A lysine on a strand of the ribonuclease P protein component from Helicobacter pylori offers a binder three kinds of contact: a charged tip, a long hydrocarbon stem and a backbone open to hydrogen bonding. This protein is our target, and the binder is a three-helix miniprotein of 63 residues.

Target sequence: MPDELRAEKSFPSKPYDSLKNKSEFDKVYQKGFKKHNPFFSLFVLDLSKEPPKEKEGFKDPLSCRLKDKKALYLLGLSVSKKVGNAVKRNLIKRRLRSLTLKHAALCQGLALVFVPRSDCYHLDFWALEKHFLEMLTSIKNYMNKALKGLKKGMTHTYAKQ

Starting binder sequence: MLEDMDDEDLERMYRRDRRRFERLLRRLERRNPEYAAAMARLPAEGGNDAYGYMVGLAEEALA

All structures and binding effects here are computed by a model, not measured. At the start, the binder's Met13, Asp17 and Asp49 meet that lysine, Lys34. The binder's opening loop lies by target Tyr29, Phe43 and Lys82, its second helix follows the target helix bearing Tyr142 and Leu150, and its third covers target Phe33. Each round mutates the best design so far, called the reference, and is judged against it.

For M5V, in round 1, the model expects binding to rise sharply. In the binder's opening loop, Met5 rests on target Phe43, whereas Val5 sits against target Val115 and hydrogen-bonds through its backbone to target Arg117. Binder Met1, Tyr14 and Met54 also gain contacts, so the short, branched side chain may let the whole binder settle differently. M5V enters the reference.

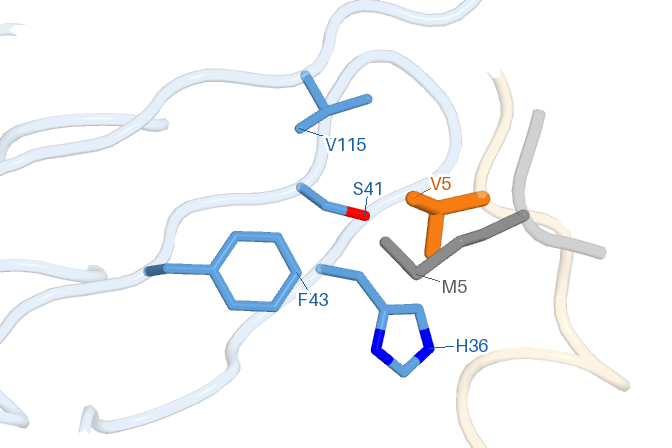
M5V, with the old side chain in gray, the new one in orange, and target His36, Ser41, Phe43 and Val115 in blue. Each close-up shows one of several predicted models, with close polar atoms joined by dashes; the text follows the consensus of the predictions, so the two can differ.

In round 2, the predicted affinity of M13A/Y14R is severely compromised. In the reference's first helix, Met13 lies against target Lys34 and Phe43, while Tyr14 packs and hydrogen-bonds with target Lys34 and His36. The variant cannot be placed reliably, so its contacts are unknown. Lost packing and a positive charge near a lysine are both plausible causes, and the pair is dropped.

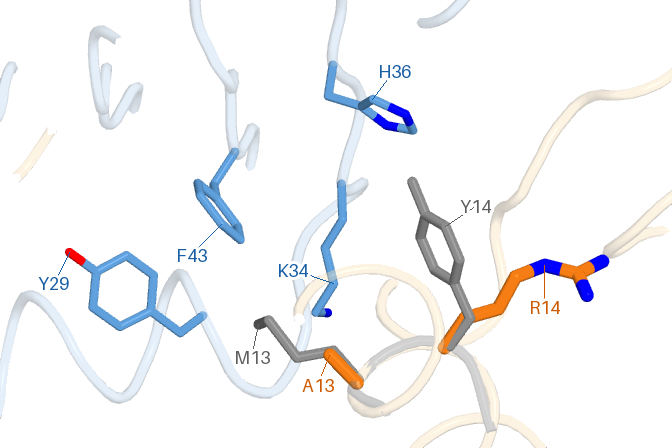
M13A/Y14R laid onto the reference's pose, with target Tyr29, Lys34, His36 and Phe43.

L10M, placed in the reference in round 3, shifts modelled binding favorably. Leu10, in the binder's first helix, touches target His36. Met10 keeps that contact and also reaches target Lys34, while binder Asp7 gains a hydrogen bond to the same histidine. A flexible, unbranched chain may fit this strand surface more easily. L10M is carried forward.

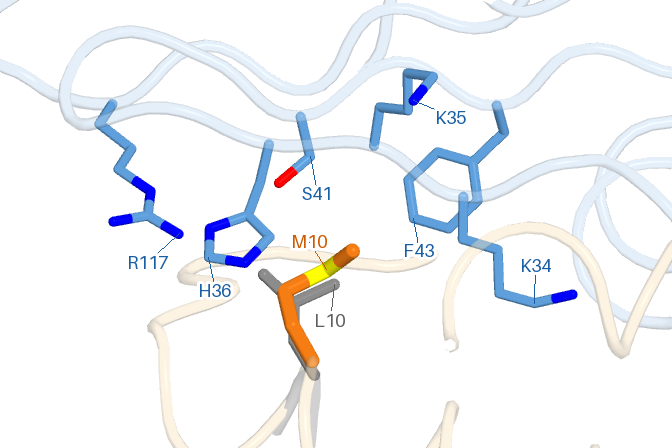
L10M beside target Lys34, His36 and Phe43.

The binder bearing M1E/M10F, in round 4, is predicted to engage the target less tightly than the reference does. Binder Phe10 spreads onto target Lys35, Ser41 and Phe43, but Glu1 gives up methionine's packing on target Phe25 and Ser78 and only grazes Val79. Binder Asp4 and Val5 also lose contacts. A loosened opening loop could explain the result, though neither mutation can be blamed alone. Neither is kept.

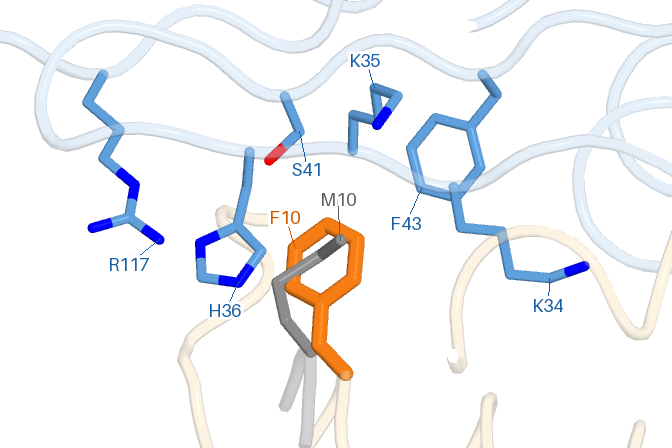
M10F among target Lys34, Lys35, His36, Ser41 and Phe43.

In round 5, the N32D/P43A variant performs better than the reference in the model. Binder position 32, in a loop, has no stable target contact as either residue, and position 43, in the second helix, only brushes target Tyr142 before and after. Binder Leu42 gains packing on that tyrosine, while Asp7 loses its bond to target His36. Replacing proline may steady the helix, but the contacts do not settle the cause. Both mutations join the reference.

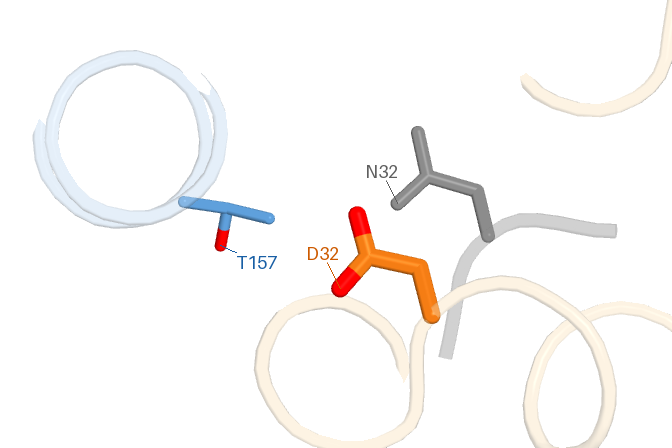
N32D with target Thr157.

Where R20E is made, in round 6, computed affinity is preserved. Arg20, in the binder's first helix, hydrogen-bonds to the backbone of target Gln30, whereas Glu20 finds no lasting partner. That bond appears dispensable, but with no gain the reference stands.

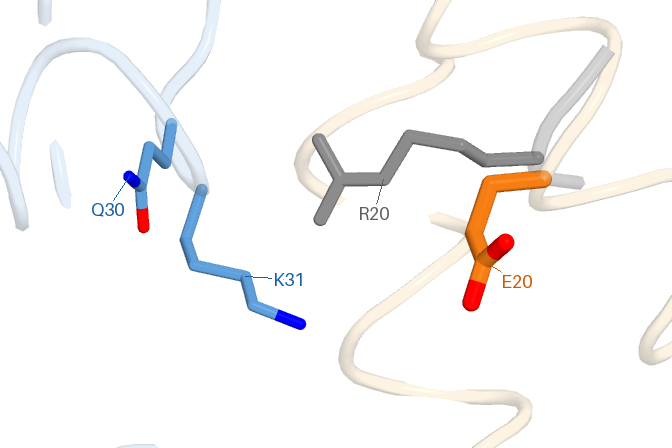
R20E near target Gln30 and Lys31.

For L2E/M10L, in round 7, the model expects binding to hold. Binder Leu2 packs against target Tyr29 and Phe43, while Glu2 lies against target Lys81 instead, and Leu10 lets go of target Lys34. Meanwhile binder Met1 pairs its backbone with target Leu77 and Val79, and binder Glu3 forms a salt bridge with target Lys22. The rearranged loop may offset the return to leucine. The reference is unchanged.

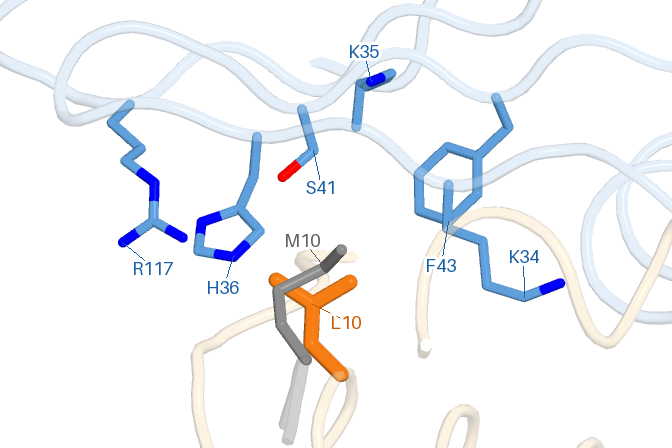
M10L beside target Lys34, His36 and Phe43.

In round 8, predicted affinity for M10W/Y35A is heavily compromised. Binder Trp10 retains methionine's partners and adds target Ser41, but Ala35, in the second helix, loses the tyrosine's packing on target Leu150 and Met154. Binder Val5, Asp7 and Met13 lose contacts too. Uncovering that hydrophobic patch, crowding the strand with a large ring, or both could be responsible. The pair is discarded.

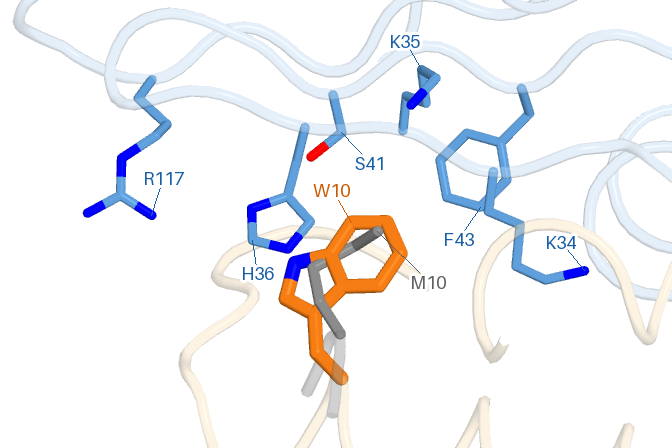
M10W among target Lys34, His36, Ser41 and Phe43.

D4T, introduced in round 9, leaves modelled binding where it was. In the binder's opening loop, Thr4 still leans on target Lys82 but cannot form aspartate's salt bridge. Exposed charge pairs often contribute little because water competes for them, which may apply here. The reference keeps Asp4.

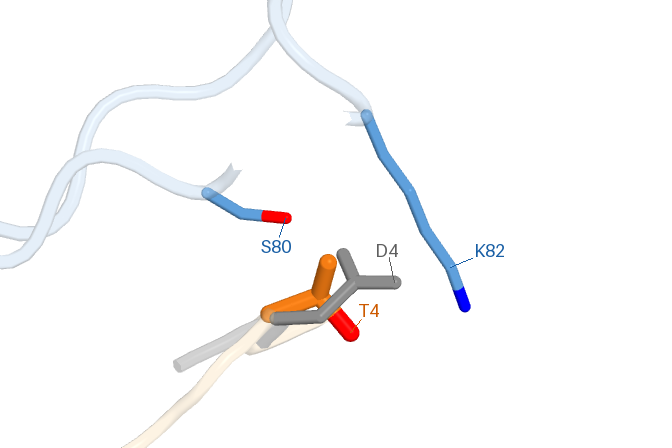
D4T next to target Ser80 and Lys82.

The binder bearing A43G, in round 10, is expected to engage the target about as tightly as the reference does. Both residues merely skim target Tyr142. Binder Leu42 loses its packing on that ring, while Asp7 and Tyr53 pick up target His36 and Asp46, respectively. The alanine's methyl group seems to matter little, and Ala43 stays.

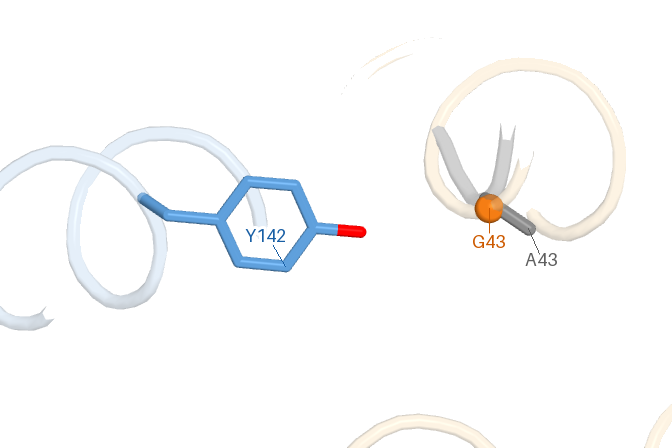
A43G beside target Tyr142.

In round 11, the D49E/Y53F variant is predicted to perform on par with the reference. In the binder's third helix, Glu49 preserves the backbone pairing with target Lys34 and the salt bridge with Lys35. Binder Phe53 still packs against target Phe33, Tyr142 and Met143, though a backbone bond to Lys31 disappears. Both swaps conserve the main chemistry, an acid and a ring, which probably explains the tie. Neither is adopted.

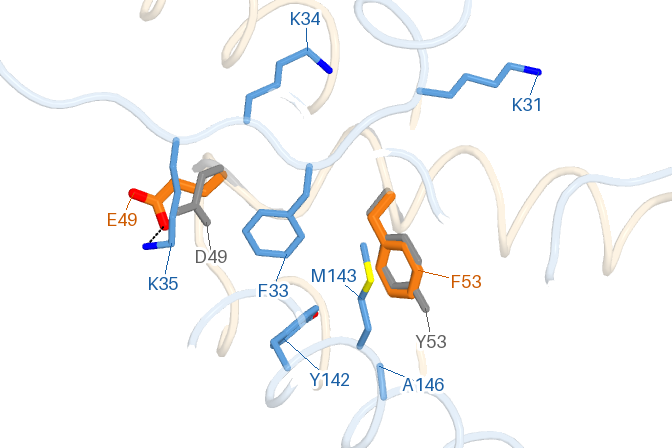
D49E/Y53F with target Phe33, Lys34, Lys35, Tyr142 and Met143.

Where M13D is made, in round 12, computed affinity falls steeply. Binder Met13 covers target Lys34 and Phe43, but Asp13 holds no steady contact, and binder Leu2 loses its packing on target Tyr29 and Phe43. An acid might look attractive beside a lysine, yet this spot apparently needs a nonpolar chain long enough to reach the lysine's stem and the aromatic ring. Met13 is retained.

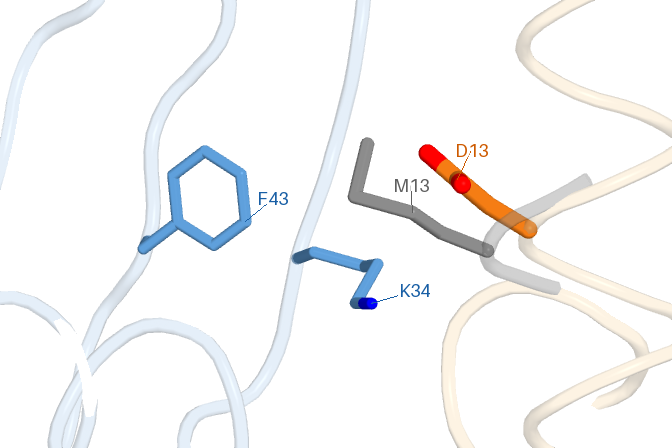
M13D facing target Lys34 and Phe43.

For G46N, in round 13, the model expects binding to stay level. Gly46, in the binder's second helix, hardly reaches target Tyr142, whereas Asn46 packs against it. An added contact need not bring a benefit, perhaps because a polar amide must shed water to make it. The mutation is set aside.

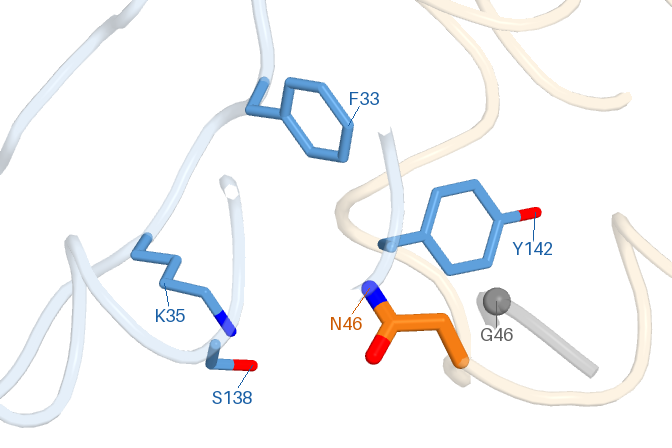
G46N near target Phe33, Lys35, Ser138 and Tyr142.

In round 14, predicted affinity for E3D is essentially unaltered. Glu3, in the binder's opening loop, only grazes target Ser78, Ser80 and Val115. The shorter Asp3 settles on Ser80 with the same charge, apparently too small a change to matter. Glu3 remains.

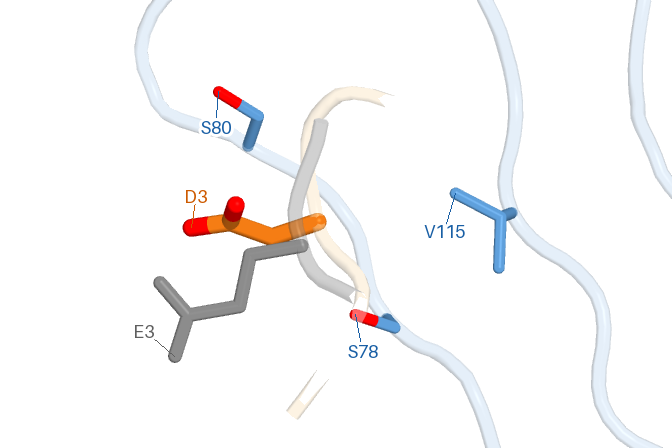
E3D with target Ser78, Ser80 and Val115.

M39I, placed in the binder's second helix in round 15, does not appreciably move computed binding. Ile39 packs against target Leu150, which Met39 only brushes. Binder Tyr35 and Leu42 already cover that leucine, so further contact may be redundant. The reference stands.

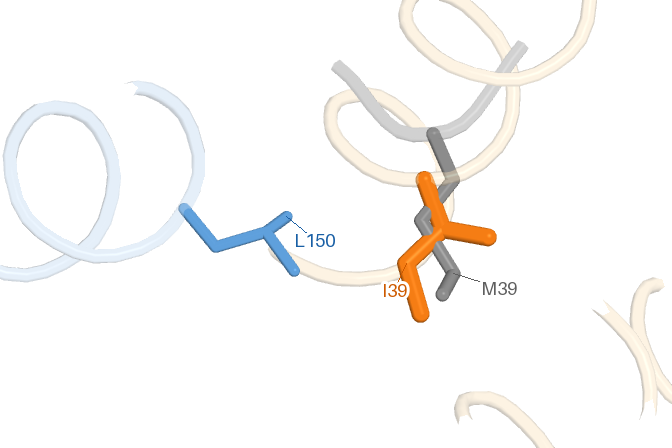
M39I beside target Leu150.

The binder bearing E3L, in round 16, is predicted to hold the target as tightly as the reference does. Binder Leu3 makes closer contact with target Ser78 and Ser80 than glutamate does, but small polar serines probably offer a hydrophobic chain little reward. It is not carried forward.

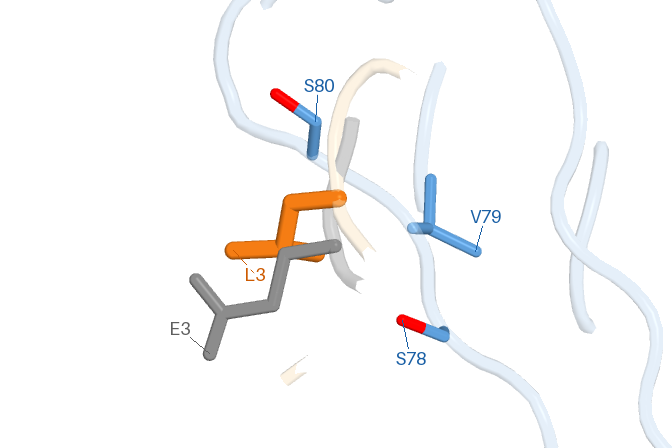
E3L alongside target Ser78, Val79 and Ser80.

In round 17, the E3F variant matches the reference in the model. Like the glutamate, binder Phe3 only skims target Ser78, Ser80 and Val115, and binder Leu2 loses contact with target Phe43. With acidic, aliphatic and aromatic residues faring alike, position 3 looks peripheral. Glu3 again stays.

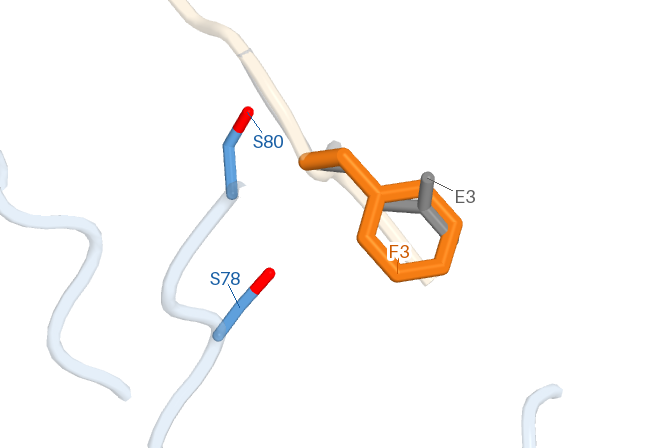
E3F near target Ser78 and Ser80.

Where D49Y is made, in round 18, predicted affinity is maintained. Binder Tyr49 trades the salt bridge with target Lys35 for packing on target Phe33 and Ile139 and a hydrogen bond to Ser138. Aspartate, glutamate and tyrosine all keep the backbone pairing with target Lys34, which may matter more than the side chain. The reference is unchanged.

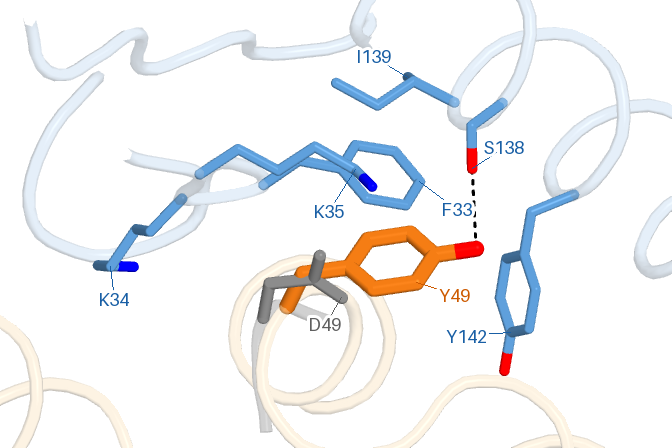
D49Y among target Phe33, Lys34, Lys35, Ser138 and Ile139.

The best design overall is the reference set in round 5. It carries M5V/L10M/N32D/P43A and is predicted to bind far better than the start.

Final binder sequence: MLEDVDDEDMERMYRRDRRRFERLLRRLERRDPEYAAAMARLAAEGGNDAYGYMVGLAEEALA

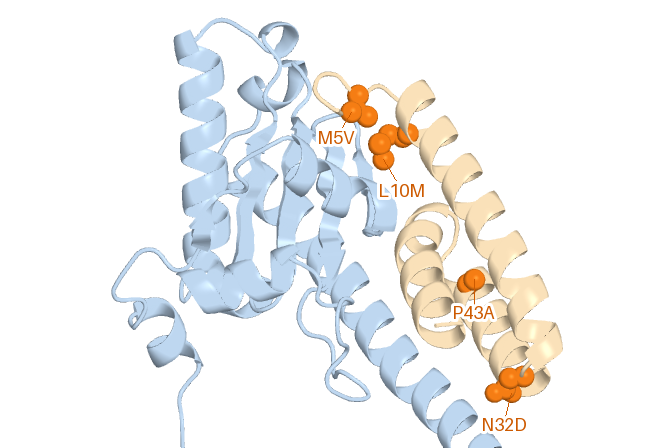
The whole final complex, with the target in pale blue, the binder in pale orange, and the side chains changed by M5V/L10M/N32D/P43A as orange spheres.

The predictions favor a binder that lays well-fitted nonpolar side chains over the target's strands at Lys34, His36, Phe43 and Val115. Single mutations give the clearest evidence, supporting compact valine at binder position 5 and flexible methionine at 10 and 13. The favored design also has binder Tyr14 on target Lys34 and His36, Tyr35 on target Leu150 and Met154, and a ring at 53 against target Phe33 and Tyr142, although none is tested alone. Binder Asp32 and Ala43 are supported only as a pair.

Binder positions 3, 4, 20, 39, 46 and 49 tolerate the changes tried, and extra contacts there bring no predicted gain. Above all, the predictions argue against a short, charged residue at binder position 13. With less certainty, because these changes come in pairs, they also discourage alanine at 13 or 35, arginine at 14, glutamate at 1 and bulky rings at 10.